The binder, a nanobody, covered a mostly helical face of Enterocin A Immunity from Leuconostoc fallax, where a hydrophobic patch lay among charged and polar side chains. Nothing here was measured: the structures were computed, and every binding outcome was inferred from them.

Target sequence: MNKKDTALFSAIDIAYNDPDVKDNADLARILLNSAKALENGVNRQTIKTKLNNAIVGYSLTHNMKLPAAIVKLHQIISPSAEFSRGIPAIGQWLSR

Starting nanobody: QVQLQESGGGLVQAGGSLRLSCAASGHTLNIHRMGWFRQAPGKEREFVGAINWRDGSTSYADSVKDRFTISRDNAKNTVYLEMNNLKPEDTAVYYCAAQILSGARMSDERTIAYWGQGTQVTVSS

A model of the two together, with the target as the first chain:
């Protein structure tokens, strides 16, 4: 894995270690599947997109409640202003 | 992908010994723990033991403690299960398992990222 892939893997692992996440079967599975995909060579941006979609899906079925560690992970994987040239607000991108 | 390949299974008489191997290949850099589960006919798969890849610490199910030893060869990405004083109740398919997230508990199957195909161990009385 290159440096950017290693950083994403570490961010996933940090979120997984939070008790509110690892004791939540749905969130734990989402993170494990993303980590496995990254190891198997799936494109990092594809993983970020799938991970964001899974987090949004989880929040929609859980009264928009997310553990703080998942909120932090979402912030890390969201595109920066530098990468979102001409793209609508992050919320609209993530709702996709 | 990570592939896990078990070997060393077979038929052995009670009181005998057997050594299983599990070689990991592919994208193995993030393997955090490796270990063994087993499944006897008609039973749920159960944890046998595991080794932490970084510090070499081991843990074992109570039923095999003092009879089984897990070791590793980091150069070969291989974990070993040495089984001594085998009993008929040790008869099972033995599966190699790997974890990639540092906070996962090895005894919890839901945290296993990769499984081997399994190798049969049969202990005759």
């Amino acid at each position: 894995m290159n440096k950017k892939d290693t950083a994403l893997f570490s961010a996933i692992d940090i979120a997984y270690n939070d008790p509110d996440v690892k004791d939540n079967a749905d969130l734990a599975r989402i993170l494990l599947n993303s980590a496995k995909a990254l190891e198997n060579g799936v494109n990092r941006q594809t993983i970020k997109t799938k991970l964001n979609n899974a987090i949004v899906g989880y929040s929609l079925t859980h009264n928009m409640k997310l553990p703080a560690a998942i909120v932090k992970l979402h912030q890390i994987i969201s595109p920066s202003a530098e990468f979102s040239r001409g793209i609508p607000a992050i919320g609209q991108w993530l709702s996709r | 992908q990570v592939q896990l390949q078990e070997s060393g299974g077979g038929l052995v008489q009670a009181g005998g010994s057997l050594r299983l191997s599990c070689a990991a290949s592919g994208h193995t850099l993030n393997i955090h723990r490796m270990g063994w589960f087993r499944q006897a006919p008609g039973k749920e798969r159960e944890f046998v033991g595991a080794i932490n890849w970084r510090d070499g610490s081991t843990s074992y199910a109570d039923s095999v403690k003092d009879r089984f030893t897990i070791s590793r060869d980091n150069a070969k990405n291989t974990v070993y299960l040495e089984m001594n004083n085998l009993k008929p109740e040790d008869t099972a398919v033995y599966y190699c398992a790997a974890q990639i997230l540092s906070g996962a508990r090895m005894s919890d199957e839901r945290t296993i990222a990769y499984w081997g195909q399994g190798t049969q161990v049969t202990v005759s009385s």

Residues were numbered sequentially along each chain, without an antibody numbering scheme. Each trial modified the best design so far, called the template. Throughout, replaced residues belong to the binder and their contact partners to the target.

Trial 1 changed Asn52 to Asp, Ile100 to Leu, Ala104 to Gly and Arg110 to Lys. Ile100, in CDR3, had rested against Phe9, Leu32, Ala35, Lys36 and Glu39; the others had made little or no contact. Benchmarked against the template, the variant ranked lower for predicted binding. Leu100 retained only Lys36 and Glu39, although the binder's Leu101 gained Ile12 and Ala35. Leucine's different branching may have suited the hydrophobic patch less well.

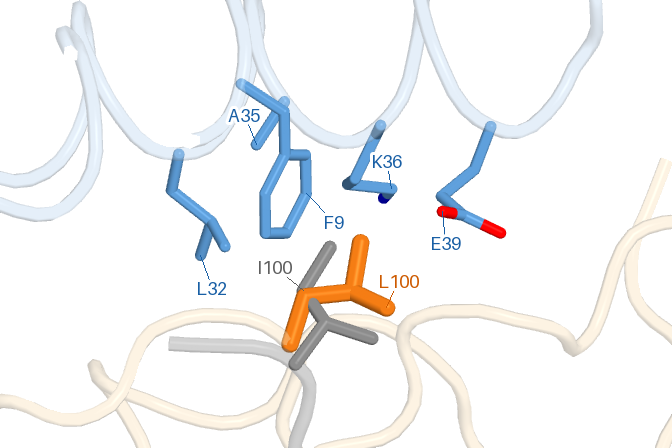
Ile100 to Leu near Phe9, Leu32 and Lys36, with the old side chain gray, the new one orange and target residues blue. In every panel, a dashed line is a polar contact in that particular model; the description keeps to bonds found in a majority of the models.

Trial 2 changed Leu101 to Met and Gly103 to Arg. Leu101 had lain against Asp13, Tyr16 and Leu32, and the Gly103 backbone had hydrogen-bonded to Asn17. Predicted binding strength fell sharply. The variant could not be placed reliably, perhaps because a long side chain at 103 crowded a close backbone approach.

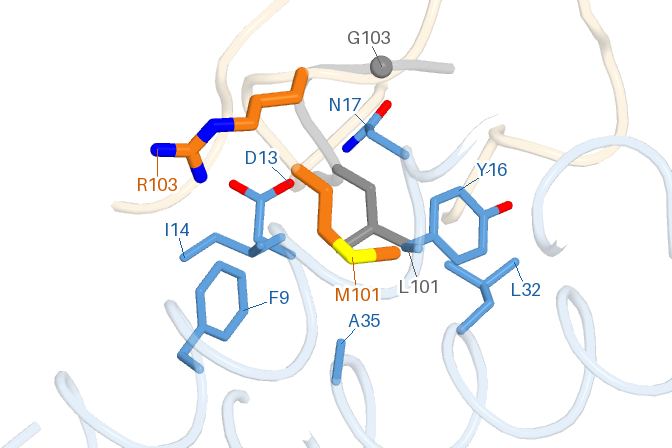
Leu101 to Met and Gly103 to Arg near Asp13, Tyr16, Asn17 and Leu32.

Trial 3 changed Ser102 to His and Gly103 to Asn. Ser102 had hydrogen-bonded to Asp13 and Asn17, and Gly103 to Asn17. Carrying these replacements, the binder was impaired in modelled binding. His102 still bonded to Asp13 and Asn103 leaned on Tyr16, but neither bonded to Asn17, suggesting that this polar site preferred small residues.

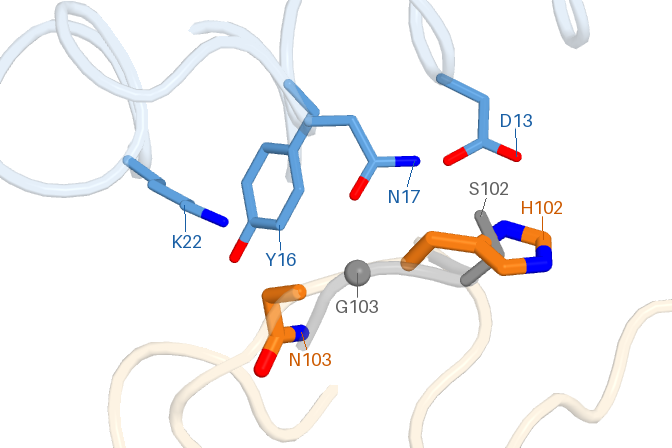
Ser102 to His and Gly103 to Asn near Asp13, Tyr16 and Asn17.

Trial 4 changed Gly103 to Asp, Ile112 to Met and Tyr114 to Val. Gly103 had bonded to Asn17, Ile112 had grazed Leu32, and Tyr114 had lain along Lys36 while hydrogen-bonding to Glu39. The variant ranked far below the template for predicted binding. Its position was uncertain, but valine lacks the reach and hydroxyl that tyrosine had offered Glu39.

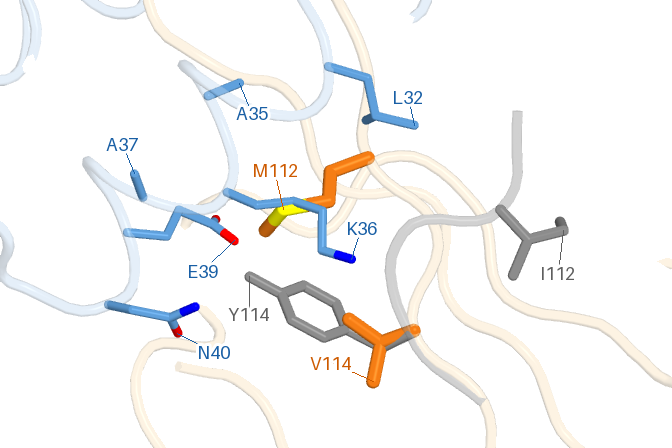
Tyr114 to Val and Ile112 to Met, laid onto the template's pose, near Leu32, Lys36 and Glu39.

Trial 5 changed Arg110 to Gly and Tyr114 to Leu. Arg110 had brushed Ala25 and Leu32, while Tyr114 had engaged Lys36 and Glu39. Computed binding strength declined. Leu114 found no stable partner, and backbone bonds from Gly103 to Asn17 and Ala113 to Lys36 disappeared. These losses apparently outweighed added packing by the binder's Asn30 and Leu101.

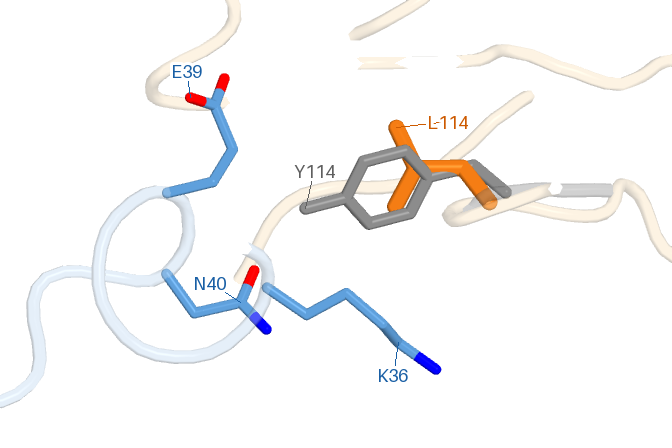
Tyr114 to Leu near Lys36, Glu39 and Asn40.

Trial 6 changed His27 to Arg, Leu101 to Trp, Ile112 to Thr and Ala113 to Trp. Leu101 had occupied the surface by Tyr16, and Ala113 had sat against Lys36; His27 and Ile112 had only skimmed Glu39 and Leu32, respectively. The binder was severely impaired in predicted binding. No dependable arrangement emerged, and tryptophan may have been too bulky at either close-fitting position.

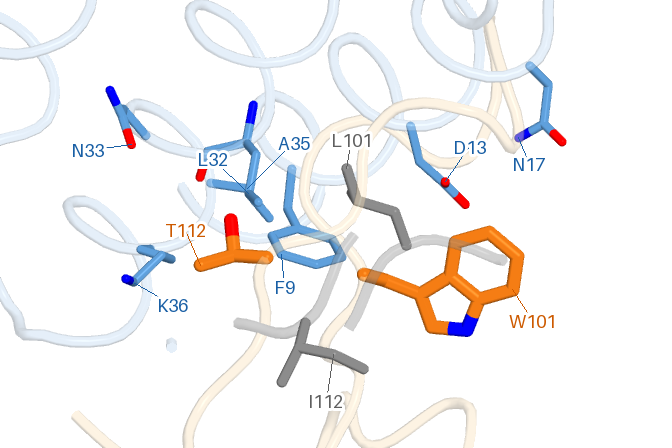
Leu101 to Trp and Ile112 to Thr, laid onto the template's pose, near Phe9, Asp13 and Leu32.

Trial 7 changed Ile100 to Thr, Ser102 to Asp, Gly103 to Ser and Ile112 to Ser. Ile100 had covered the hydrophobic patch, Ser102 and Gly103 had supplied the bonds to Asp13 and Asn17, and Ile112 had grazed Leu32. Against the template, the variant ranked much lower for modelled binding. Its placement was unresolved; plausible causes included lost hydrophobic surface and repulsion between Asp102 and the target's Asp13.

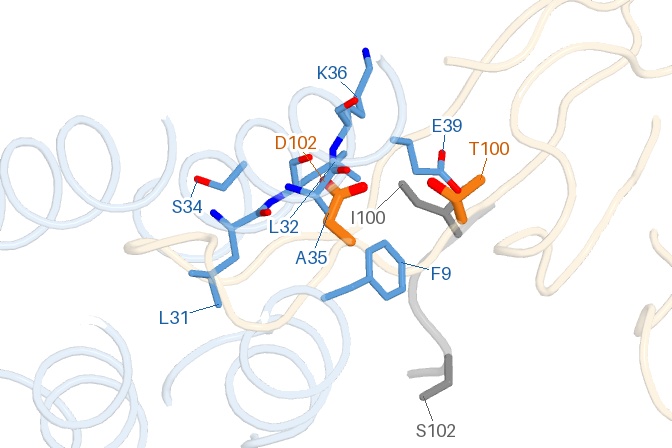
Ile100 to Thr and Ser102 to Asp, laid onto the template's pose, near Phe9, Leu32 and Lys36.

Trial 8 changed Leu101 to Ile and Ile112 to Leu. Leu101 had met Asp13, Tyr16 and Leu32, whereas Ile112 had scarcely reached Leu32. Expected binding strength dropped steeply, and no trustworthy complex was obtained. Both replacements preserved size and hydrophobicity, implicating shape, possibly the branch next to the backbone at 101.

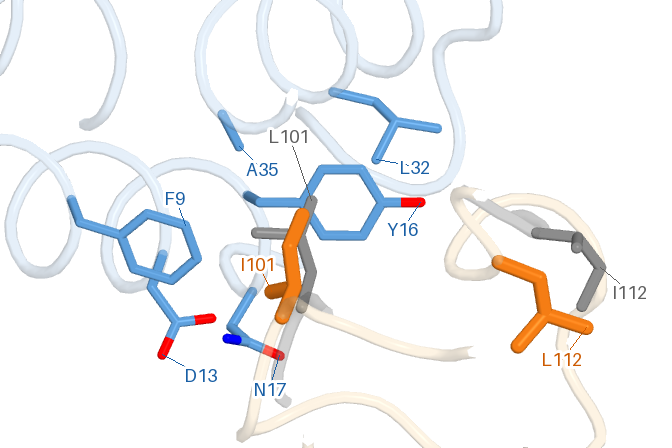
Leu101 to Ile and Ile112 to Leu near Asp13, Tyr16 and Leu32.

Trial 9 changed Ile100 to Ser and Tyr114 to Trp. Both original residues had contacted Lys36 and Glu39, with Ile100 also covering Phe9, Leu32 and Ala35. With this pair, the binder was greatly impaired in predicted binding. The model gave no reliable contacts, but serine would leave the patch largely uncovered and tryptophan lacks tyrosine's hydroxyl.

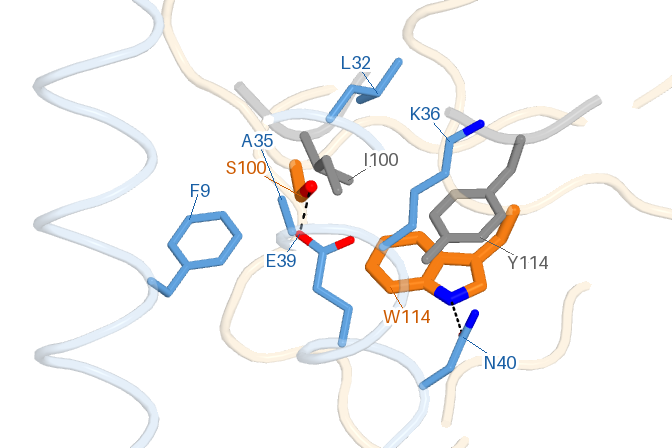
Ile100 to Ser and Tyr114 to Trp near Phe9, Leu32, Lys36 and Glu39.

Trial 10 changed Asn52 to Arg, Arg105 to Tyr and Ser107 to Arg. Only Arg105 had touched the target, lightly, at Asp23. The variant ranked higher than the template for predicted binding and succeeded it. Tyr105 lay against Lys22 and Asp23 and hydrogen-bonded to the latter. Engaging this edge may have helped, although indirect effects of the new arginines, which made no lasting contact, could not be excluded.

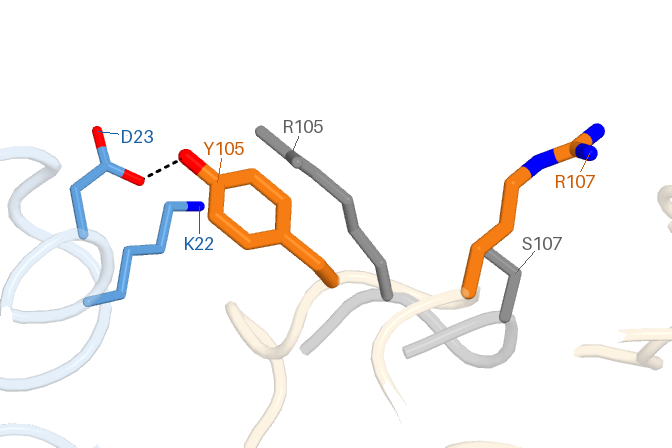
Arg105 to Tyr and Ser107 to Arg, shown with Lys22 and Asp23.

Trial 11 changed Asn30 to Leu and Gly103 to Tyr. Asn30, in CDR1, had touched Phe9 and hydrogen-bonded to Glu39; the Gly103 backbone now bonded to both Asn17 and Lys22. Modelled binding strength shrank substantially, and the binder's position became uncertain. Leucine's side chain cannot hydrogen-bond, and a ring at 103 may have obstructed the backbone's approach.

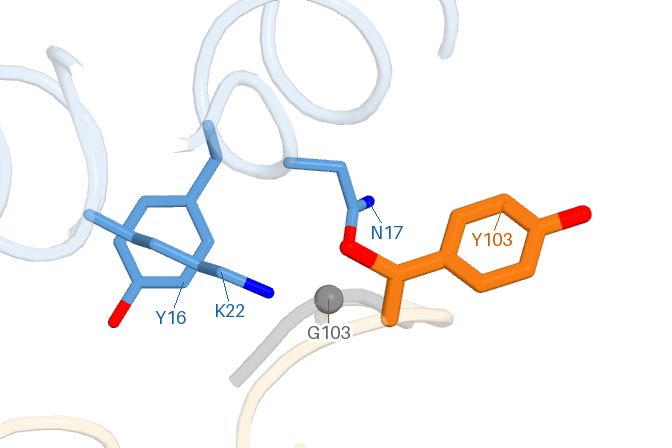
Gly103 to Tyr near Tyr16, Asn17 and Lys22.

Trial 12 changed Trp53 to Met, Gln99 to Thr, Tyr105 back to Arg and Thr111 to Ala. Tyr105 had engaged Lys22 and Asp23, Thr111 had brushed Tyr16 and Leu32, and the others had lacked stable contacts. The binder was improved in predicted binding and became the template. Arg105 now formed a salt bridge with Asp23 and lay against Lys22 despite their like charges, while the binder's Leu101 gained Phe9. Because the same arginine had hardly touched Asp23 at the start, the surrounding replacements may have repositioned the loop.

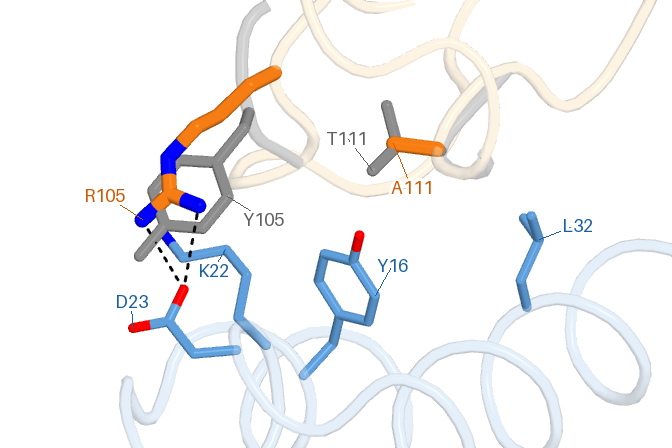
Tyr105 to Arg and Thr111 to Ala near Tyr16, Lys22, Asp23 and Leu32.

Trial 13 changed Ile100 to Asp, Leu101 to Phe, Ser102 to Gly and Gly103 to Ala. This stretch had covered the hydrophobic patch and bonded to Asp13, Asn17 and Lys22. The variant ranked far beneath the template for computed binding. It could not be positioned with confidence, plausibly because a charge faced the patch and the serine hydroxyl was gone.

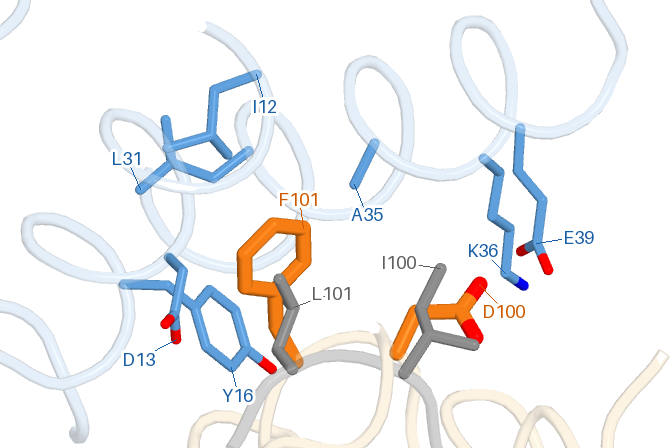
Leu101 to Phe and Ile100 to Asp near Asp13, Tyr16, Ala35 and Glu39.

Trial 14 changed Ile100 to Ser, Gly103 to Ser and Ala111 to Met. Ile100 had covered the patch, Gly103 had bonded to Asn17 and Lys22, and Ala111 had skimmed Tyr16 and Leu32. Predicted binding strength fell heavily. Ser100 bonded to Glu39, Ser103 bonded to Asn17 and Lys22, and Met111 met Tyr16, Ala28 and Leu32. These contacts apparently could not offset the loss of isoleucine's packing, along with that of Leu101 against Phe9 and Arg105 against Lys22.

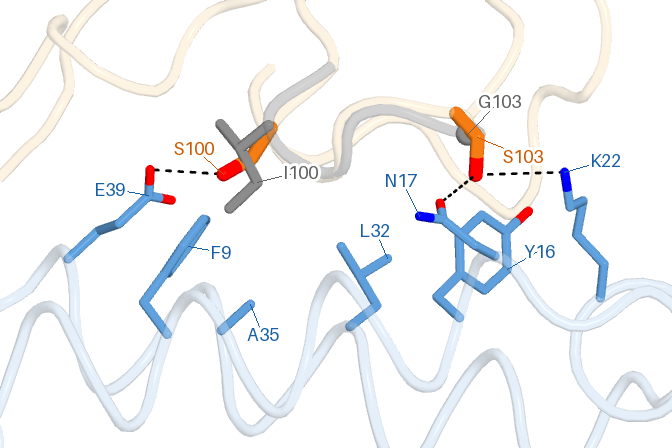
Ile100 to Ser and Gly103 to Ser near Phe9, Asn17, Lys22 and Glu39.

Trial 15 changed Asn30 to Arg, Leu101 to Ala, Ala104 to Glu and Arg110 to Gln. Asn30 had met Phe9 and Glu39, Leu101 had spanned Phe9, Asp13, Tyr16, Leu32 and Ala35, Ala104 had rested on Tyr16, and Arg110 had grazed Ala25 and Leu32. The binder was strongly impaired in expected binding. No credible placement resulted; alanine at 101 may have left a central void.

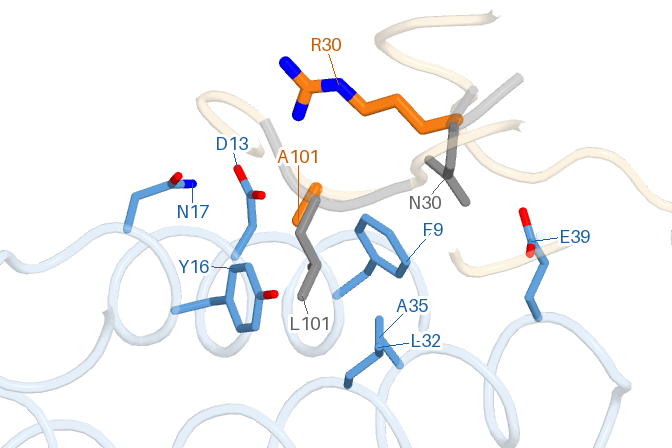
Leu101 to Ala and Asn30 to Arg near Phe9, Tyr16, Leu32 and Glu39.

Trial 16 changed Asn30 to Tyr, Ile100 to Leu, Leu101 to Phe and Ser102 to Asn. Ile100 and Leu101 had shared the patch, flanked by bonds from Asn30 to Glu39 and from Ser102 to Asp13 and Asn17. Compared with the template, the variant ranked lower for predicted binding. Phe101 additionally reached Ile12 and Leu31, and Tyr30 reached Leu38, but Leu100 lost Leu32 and Glu39, and Asn102 kept only the backbone bond to Asp13. Broader packing seemingly did not repay those losses.

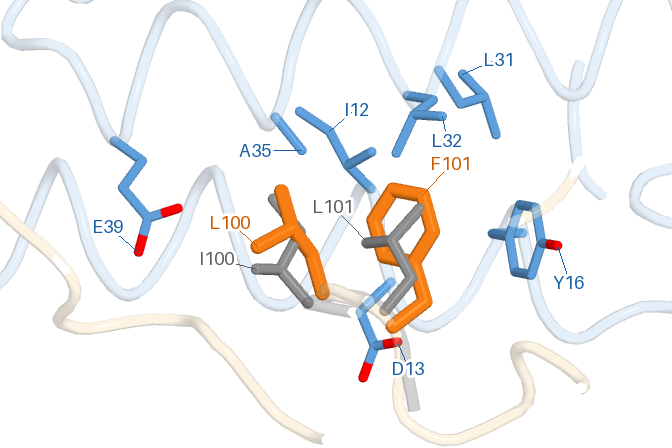
Leu101 to Phe and Ile100 to Leu near Ile12, Tyr16, Leu31 and Leu32.

Trial 17 changed His27 to Asn and Arg110 to Tyr. Both had been peripheral, His27 brushing Met1 and Glu39, and Arg110 brushing Ala25 and Leu32. Modelled binding strength grew, and the variant became the template. Tyr110 settled against Ala25, Ala28 and Arg29 and hydrogen-bonded to the Lys22 backbone, while Asn27 remained marginal. The binder's Gln1 gained a backbone bond to Asn40, and Gly103 lost its bond to Lys22. The likeliest benefit came from a ring covering the small alanines, though it was not tested alone.

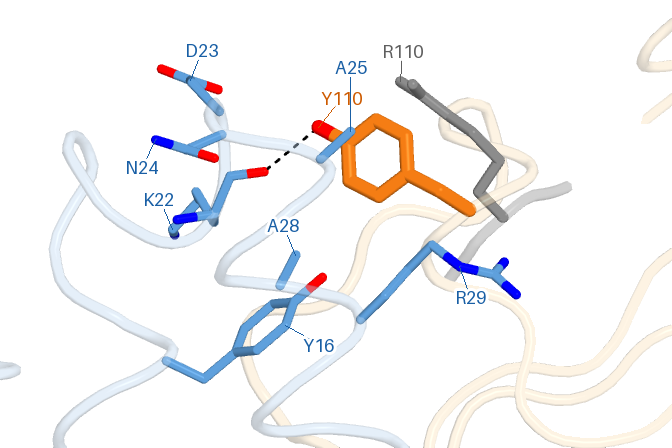
Arg110 to Tyr near Lys22, Ala25, Ala28 and Arg29.

Trial 18 changed Ser102 to Asn and Tyr110 to Asp. Ser102 had bonded to Asp13 and Asn17, while Tyr110 had bonded to Lys22 and covered Ala25, Ala28 and Arg29. With these replacements, the binder was greatly impaired in predicted binding. Asn102 and Asp110 made only backbone bonds, to Asp13 and Arg29 respectively, and the Gln1 bond to Asn40 disappeared. Losing both the serine's hydroxyl bonds and the ring's packing probably explained the decline.

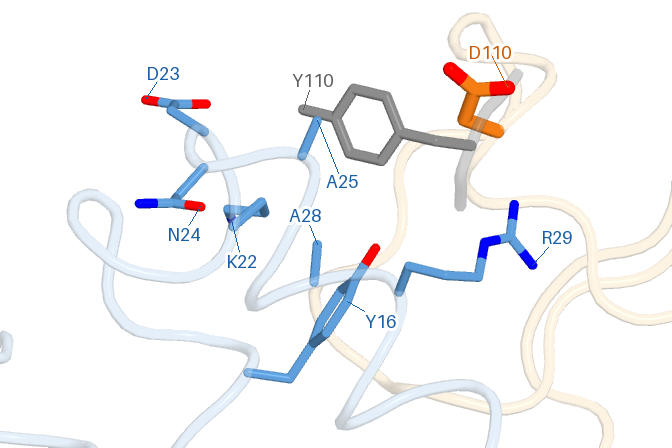
Tyr110 to Asp near Lys22, Ala25, Ala28 and Arg29.

The best design was that of trial 17, which ranked far above the start for predicted binding and had a confidently modelled interface. It carried Asn27, Arg52, Met53, Thr99, Arg107, Tyr110 and Ala111.

Final nanobody: QVQLQESGGGLVQAGGSLRLSCAASGNTLNIHRMGWFRQAPGKEREFVGAIRMRDGSTSYADSVKDRFTISRDNAKNTVYLEMNNLKPEDTAVYYCAATILSGARMRDEYAIAYWGQGTQVTVSS

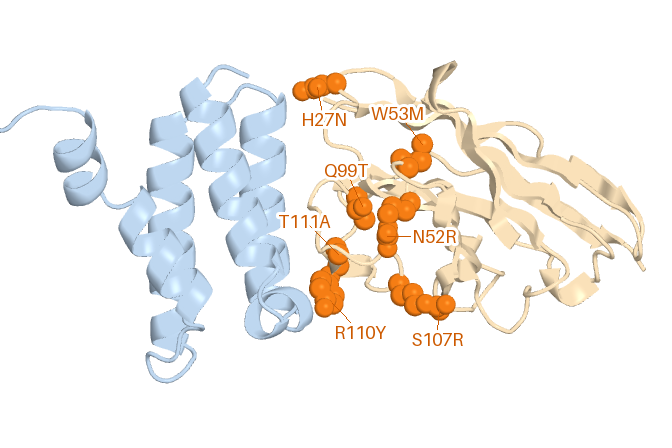
The whole final complex, with the target pale blue, the binder pale orange and side chains differing from the start as orange spheres.

The predictions favored an interface carried mainly by CDR3, although combined replacements left individual contributions uncertain. Ile100 and Leu101 supplied suitably shaped hydrophobic side chains over the target's Phe9, Tyr16, Leu32 and Ala35. Small Ser102 and Gly103 provided hydrogen bonds to Asp13 and Asn17. On the other flank, the binder's Asn30 and Tyr114 offered hydrogen bonds to Glu39, while Ala113 sat close to Lys36.

Predicted gains came with that core intact and its margins extended, through a tyrosine at 110 over the target's Ala25, Ala28 and Arg29, and an arginine or tyrosine at 105 able to bond to Asp23. The models argued against polar residues at 100, resizing or rebranching the hydrophobic pair, enlarging 102 or 103, and giving up the tyrosines at 110 and 114.